# Designing a minibinder for a viral ACBP domain

How does a small protein hold a surface that is part oily, part charged and part bare backbone? That is the problem posed by this site on an acyl-CoA-binding protein (ACBP) domain from an unclassified virus. Covering its hydrophobic side chains means coming close to polar groups that are comfortable in water and may need new partners.

The target sequence: MSSHTDLEIQTTFQRWVDYVKSVIHVKNDDYVIERDVLLDIYANYKQATEGDAPTKAPPVWDPKGRIKHNAWANLRGKSTRQAMLDYIYVVSEAYADGTKALAT

The starting minibinder, 77 residues long: GPPPRIRPRSDLTPEEKEENRKEYREDAVIIVSHYKAGKISEETLKETASGYIEQFPNVDPEDFLEVFAEVYRRIFQ

The two are predicted to dock like this:
């Protein structure tokens, strides 16, 4: 029962990861994502795939790296399962609005 | 209603573009100042600028490079 549910979550997570890559990785169709949403997507992806953020912060001369690290570190202790669910939620909400614009 | 959370870059307003350029300037000052102080190498400077563009999807490469060059000139003049 729980392993079946975990497989469904993992599969849905991977589908949304692949979708985001197909939209964002198309270099010729530059898109911007609202900043808080972008950080939530990044942080939950890292938490889901790599677990807790390392305690060592990026160098002070890497200001965007530090912002991304802080967003990931704020999720410390969040389970892989919950991070996948939160990723799915944030991405599906954001891309539901954006896919209307893309489809037309 | 509120603007879509994901938009083509071409839909950014002039005000949004200027806010982005302000952030680019602040970050460029940090990066270039560390280079001038000898805290990072020329190789690290170039890698950091390239990574800024490649690893942050919201960054407009042309605008960032323009701002970076302006900051570099001011710090080294």
């Amino acid at each position: 029962m729980s392993s079946h549910t975990d497989l469904e979550i993992q599969t849905t997570f991977q589908r949304w990861v692949d979708y985001v890559k197909s939209v964002i990785h198309v270099k010729n169709d530059d898109y911007v994502i609202e900043r808080d949403v972008l950080l939530d997507i990044y942080a939950n992806y890292k938490q889901a795939t790599e677990g807790d953020a390392p305690t060592k912060a990026p160098p002070v001369w890497d200001p965007k790296g530090r912002i991304k690290h802080n967003a990931w570190a704020n999720l410390r202790g969040k389970s892989t399962r919950q991070a996948m669910l939160d990723y799915i939620y944030v991405v599906s909400e954001a891309y539901a609005d954006g896919t209307k614009a893309l489809a037309t | 209603g509120p603007p879509p959370r994901i938009r083509p870059r071409s839909d950014l307003t002039p005000e949004e573009k200027e806010e982005n350029r302000k952030e680019y300037r602040e970050d460029a000052v940090i990066i270039v100042s560390h280079y001038k102080a000898g805290k990072i190498s020329e190789e690290t400077l170039k890698e950091t600028a390239s990574g800024y563009i490649e690893q942050f999807p919201n960054v407009d490469p042309e605008d960032f490079l323009e701002v970076f060059a302006e900051v570099y000139r001011r710090i080294f003049q």

All structures and binding effects here come from a model and should not be taken as experimental findings.

The binder lays a short strand against target residues 30 to 34. Its two helices and the loop after them meet the region from target Val60 to Lys68. Each design adds one mutation to the best design so far and is compared with it.

## The strand approach and the helical face

Is the Arg5 to Lys variant worth pursuing for predicted binding?

Result: Yes, it is predicted to bind better, and Lys5 carries forward. Just ahead of the binder's strand, either residue makes a backbone hydrogen bond with target Glu34 and rests against Val37 and Ala94. Charge and contacts are preserved, so they leave the gain unexplained.

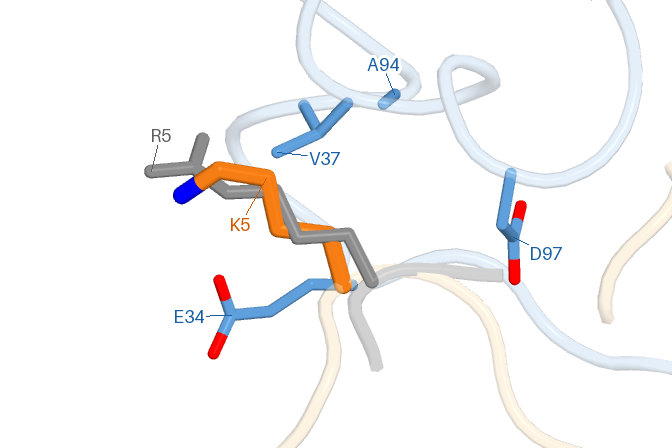
Arg5 to Lys near target Glu34, Val37, Ala94 and Asp97, with the old side chain gray, the new one orange and target residues blue. Only one of the repeated predictions is pictured each time, with dashes for its possible hydrogen bonds; the discussion ignores those that don't recur across predictions.

Does Asp27 to Tyr make this a weaker binder in the model?

Result: Yes, far weaker. Asp27, in the first helix, lies against target Pro63. With tyrosine, the model finds no reliable placement for the binder. The ring may be too large, or the acid may be missed near target Lys64.

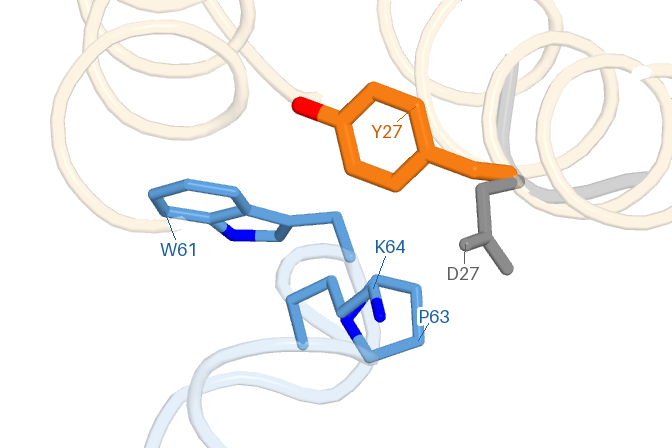
Asp27 to Tyr, with target Trp61, Pro63 and Lys64.

Would the Phe56 to Val variant be expected to bind less well than the best design so far?

Result: Yes, less well. From the loop after the second helix, Phe56 reaches target Leu38, Leu39, Lys64 and Lys68. Valine keeps only Lys64. A new salt bridge from binder Asp27 to that lysine apparently cannot offset the lost hydrophobic contact.

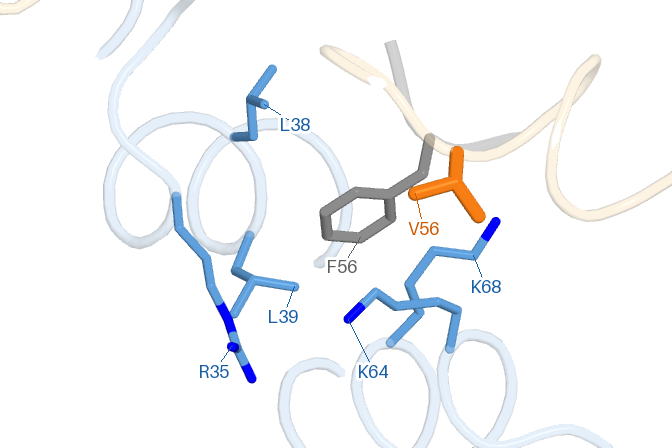
Phe56 to Val, with target Arg35, Leu38, Leu39, Lys64 and Lys68.

Does Ile6 to Val disrupt the modelled association?

Result: No, it is about the same, and Ile6 stays. Both strand residues nestle among target Tyr31, Ile33, Ala94 and Tyr95, so isoleucine's extra carbon seems dispensable.

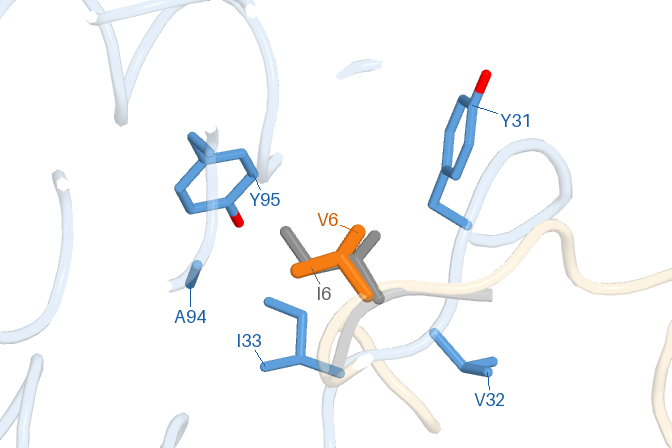
Ile6 to Val, with target Tyr31, Val32, Ile33, Ala94 and Tyr95.

Does His34 to Leu favor predicted binding or disfavor it?

Result: It disfavors it. His34, in the first helix, touches target Val60 and Trp61, while leucine reaches only the tryptophan. Binder Ile30 also loses contact with target Trp61 and Pro63. Leucine is more hydrophobic, but its branched shape seems a poorer fit.

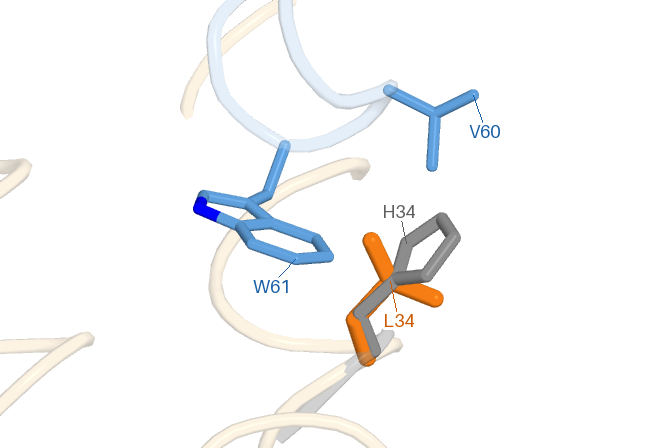
His34 to Leu, with target Val60 and Trp61.

## The loops and the second helix

Do the predictions make Phe56 to Ile worth pursuing?

Result: No, modelled binding is worse. Like valine, isoleucine retains only target Lys64, and binder Asp27 gains a salt bridge to it. Binder Pro57 also slips off target Ile24. A branched hydrocarbon seems unable to replace the ring's reach.

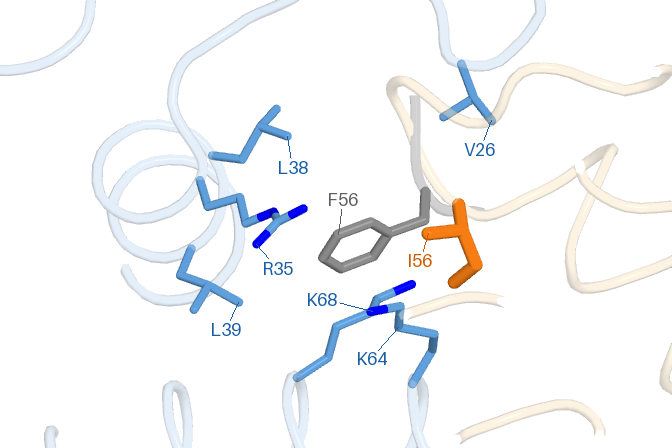
Phe56 to Ile, with target Val26, Arg35, Leu38, Leu39, Lys64 and Lys68.

Is Phe56 to Asp predicted to weaken binding?

Result: No, it strengthens it, and Asp56 joins the best design so far. Aspartate also gives up target Leu38, Leu39 and Lys68, and binder Ile30 loses target Trp61. Unlike valine or isoleucine, however, it forms its own salt bridge with Lys64. That charge pair probably outweighs the lost packing.

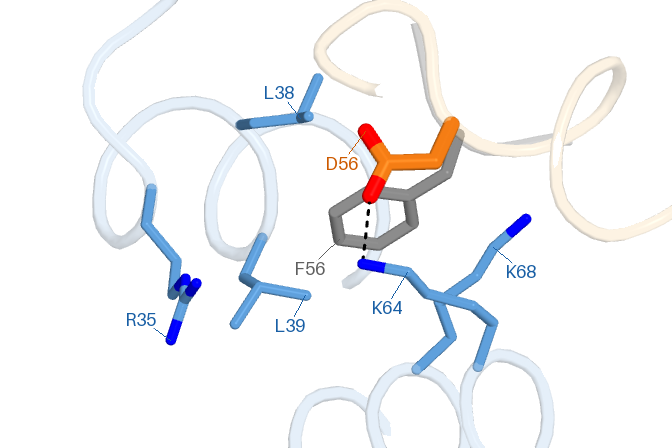
Phe56 to Asp, with target Arg35, Leu38, Leu39, Lys64 and Lys68.

Would Arg9 to Gln be expected to bind less well?

Result: Yes, less well. Just past the binder's strand, Arg9 hydrogen bonds to the backbone of target Asn28. Glutamine loses this bond, though it keeps the backbone pairing with Asp30 and the Val32 contact, and adds contacts with Asp30 and Tyr31. Arginine's length and positive charge likely suit this acidic target loop.

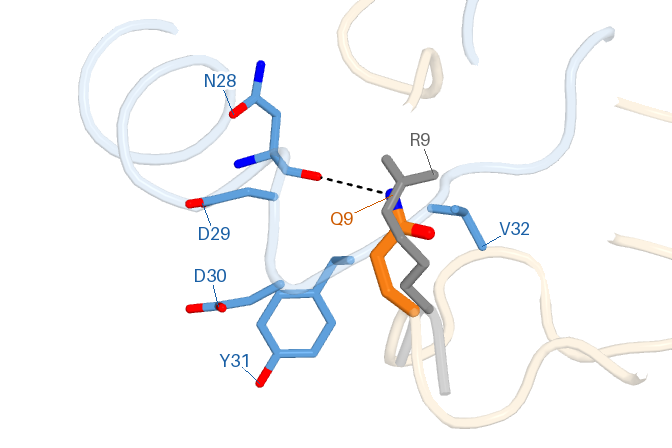
Arg9 to Gln, with target Asn28, Asp29, Asp30, Tyr31 and Val32.

Does Tyr52 to Arg disrupt association in the model?

Result: Yes, severely. Tyr52, in the second helix, lies against target Lys64. Arginine keeps that contact but puts two positive charges side by side. Binder Asp56 loses its salt bridge to Lys64 while Asp27 gains one, and binder Gln55 loses its backbone hydrogen bond to target Lys68. Repulsion plausibly unsettles the whole patch.

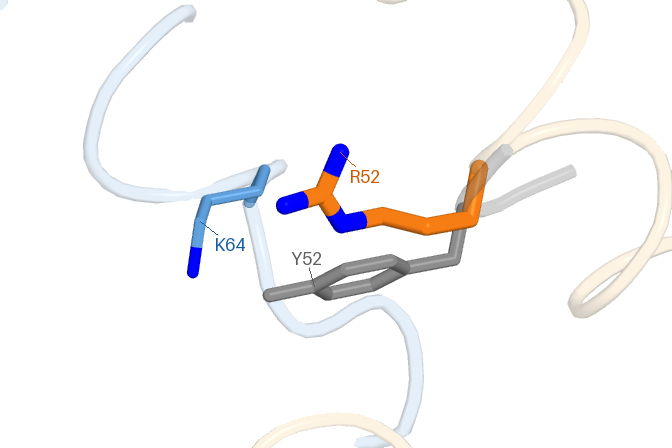
Tyr52 to Arg, with target Lys64.

Does Pro57 to Ala favor or disfavor modelled binding?

Result: Neither, it seems, so proline remains. This loop residue sits against target Ile24 and Leu38, whereas alanine only grazes them and Asn28. Those contacts apparently contribute little.

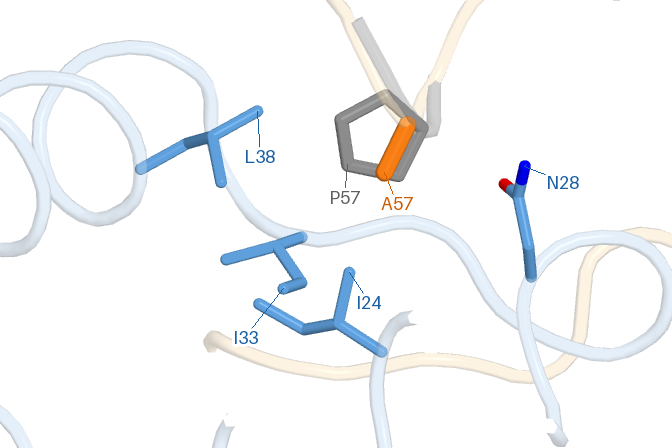
Pro57 to Ala, with target Ile24, Asn28, Ile33 and Leu38.

## Around target Trp61 and Lys64

Is Tyr52 to Phe worth pursuing for predicted binding?

Result: No, it is predicted to bind worse. The ring still meets target Lys64 and now Pro63 too, while binder Ile30 regains target Trp61. These contacts do not explain the decline, but the missing hydroxyl may suit the charged surroundings.

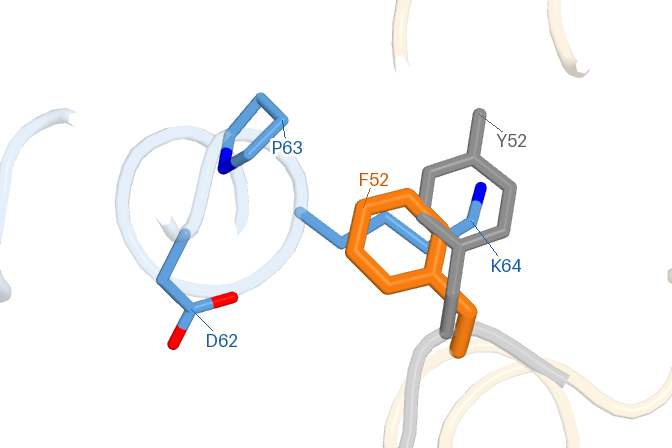
Tyr52 to Phe, with target Asp62, Pro63 and Lys64.

Does Ile31 to Phe make the binder weaker in the model?

Result: Yes, weaker. Ile31, in the first helix, only brushes target Trp61 and Pro63. Phenylalanine presses against both, and binder Ile30 regains Trp61, but binder His34 loses target Val60. The added bulk may displace a more useful contact.

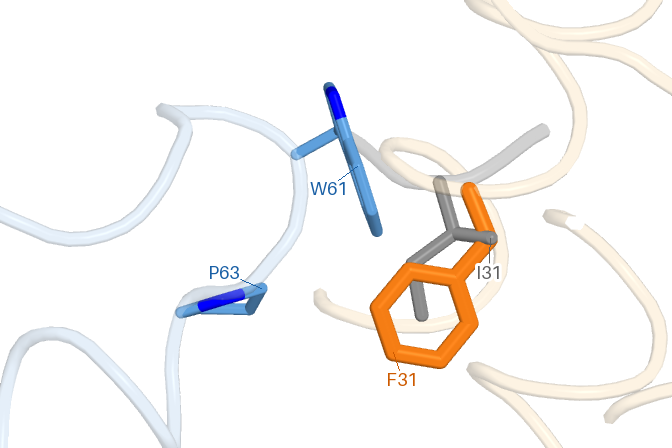
Ile31 to Phe, with target Trp61 and Pro63.

Would His34 to Met be expected to bind less well?

Result: No, about as well, and His34 stays. Flexible methionine preserves contact with both target Val60 and Trp61. Given leucine's result, reaching both seems to matter more than having a ring.

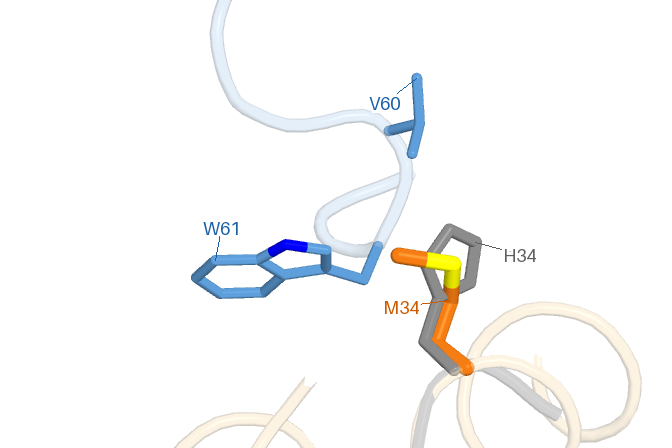
His34 to Met, with target Val60 and Trp61.

Does Asp56 to Gln disrupt the predicted association?

Result: Yes, it does. Glutamine still touches target Lys64 but, being neutral, cannot form the salt bridge. Binder Glu23 gains contact with the lysine and Asp27 pairs with it, yet neither compensates. This suggests that position 56 benefits from charge beyond mere polarity.

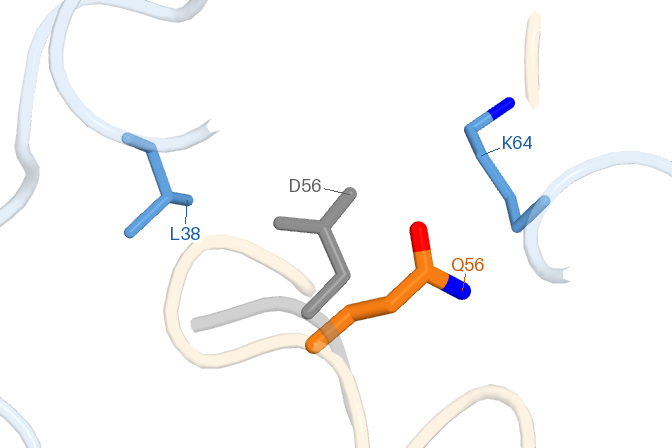
Asp56 to Gln, with target Leu38 and Lys64.

Does Gln55 to Tyr favor or disfavor binding in the model?

Result: It disfavors it. At the end of the second helix, the backbone of Gln55 hydrogen bonds to target Lys68. Tyrosine scarcely reaches that lysine, although binder Pro57 gains target Asn28. The ring may shift the backbone out of bonding position.

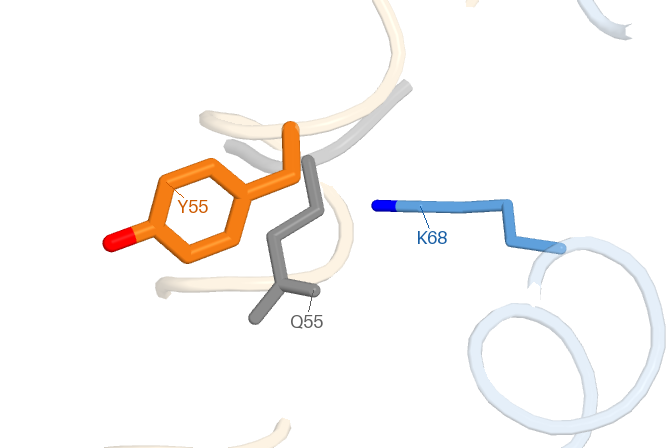
Gln55 to Tyr, with target Lys68.

Do the predictions make Thr48 to Ala worth pursuing?

Result: Yes, modelled binding is better, and Ala48 carries forward. Thr48, in the second helix, contacts target Trp61. Alanine hardly does, but binder Tyr52 now reaches target Pro63. The smaller residue may let the helix settle closer, and alanine also favors helical structure more than threonine does.

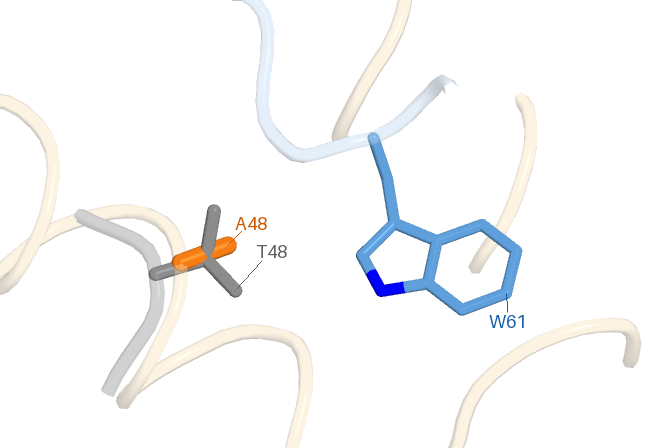
Thr48 to Ala, with target Trp61.

## The first helix and the loop beyond the second

Is Ile30 to Leu predicted to weaken binding?

Result: No, it is essentially unchanged, and Ile30 stays. In this first-helix position, isoleucine skims target Val60 and Trp61, and leucine skims Val60 and Pro63. The position seems peripheral. Binder Arg9 also loses its bond to target Asn28, and binder Asn58 its packing against target Ile33, so neither contact looks essential alone.

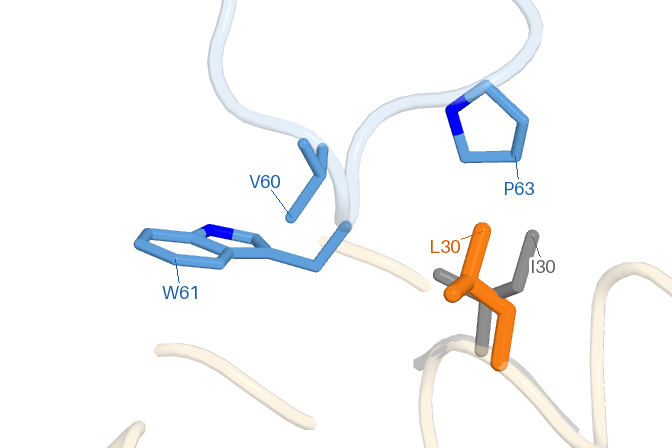
Ile30 to Leu, with target Val60, Trp61 and Pro63.

With Ala48 in place, would Asp56 to Phe be expected to bind less well?

Result: Yes, less well. The restored ring recovers target Leu38, Leu39 and Lys68, and binder Asn58 gains Leu38. But the salt bridge to target Lys64 disappears, as does a hydrogen bond from binder Gln55 to target Asp62. Again, the charge pair appears more valuable than broader packing.

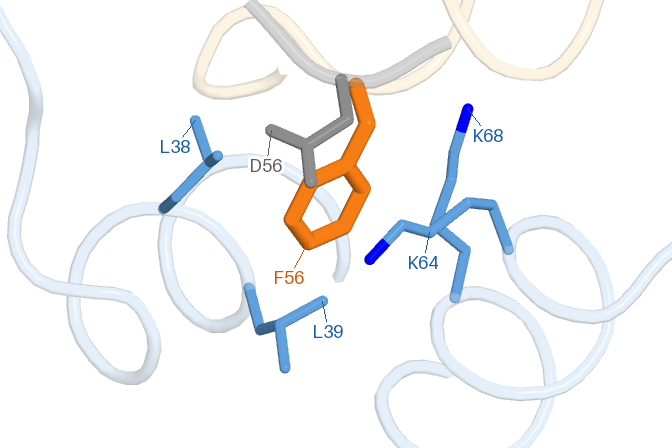
Asp56 to Phe, with target Leu38, Leu39, Lys64 and Lys68.

Does Asn58 to Asp disrupt the modelled association?

Result: Yes, it does. Both loop residues touch target Val32 and Ile33 and hydrogen bond to the Ile33 backbone, so the contacts offer no explanation. A negative charge may be costly beside these hydrophobic residues and the acidic Glu34.

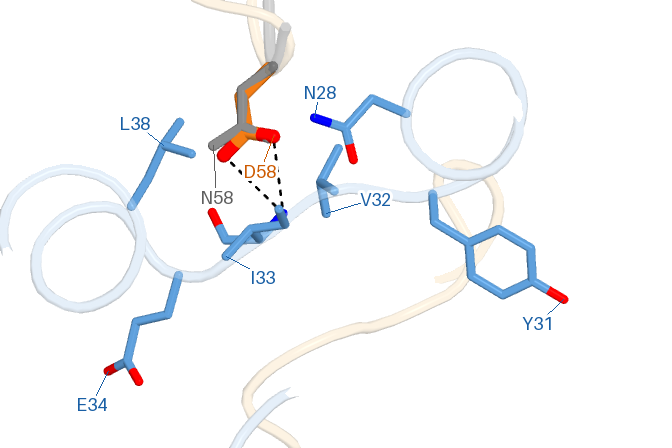
Asn58 to Asp, with target Asn28, Tyr31, Val32, Ile33, Glu34 and Leu38.

## The whole interface

The best design overall combines Arg5 to Lys, Thr48 to Ala and Phe56 to Asp. It is predicted to bind far better than the start, with a confidently modelled interface.

Its sequence: GPPPKIRPRSDLTPEEKEENRKEYREDAVIIVSHYKAGKISEETLKEAASGYIEQDPNVDPEDFLEVFAEVYRRIFQ

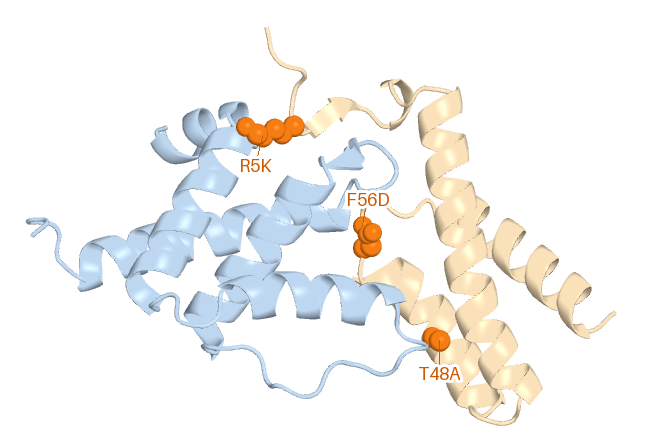
The final complex, with the target pale blue, the binder pale orange and side chains that differ from the start as orange spheres.

Along the target's strand, the predictions favor backbone pairing from binder positions 5, 7 and 9 to target Glu34, Val32 and Asp30. They prefer lysine to arginine at 5, accept isoleucine or valine at 6, and prefer arginine to glutamine at 9. Nearby, position 58 does better with neutral asparagine than with aspartate.

Around target Lys64, they favor aspartate at binder position 56, tyrosine at 52 and glutamine at 55, with binder Glu23 bridging target Arg35 and Lys64. Over target Val60, Trp61 and Pro63, they favor histidine or methionine at 34, a small alanine at 48, and keeping Asp27 and Ile31.

The predictions argue most strongly against a positive charge at 52 and a bulky tyrosine at 27, and also against new aromatic rings at 31 or 55. On this target, a well-placed charge and a comfortable fit appear to count for more than extra hydrophobic contact.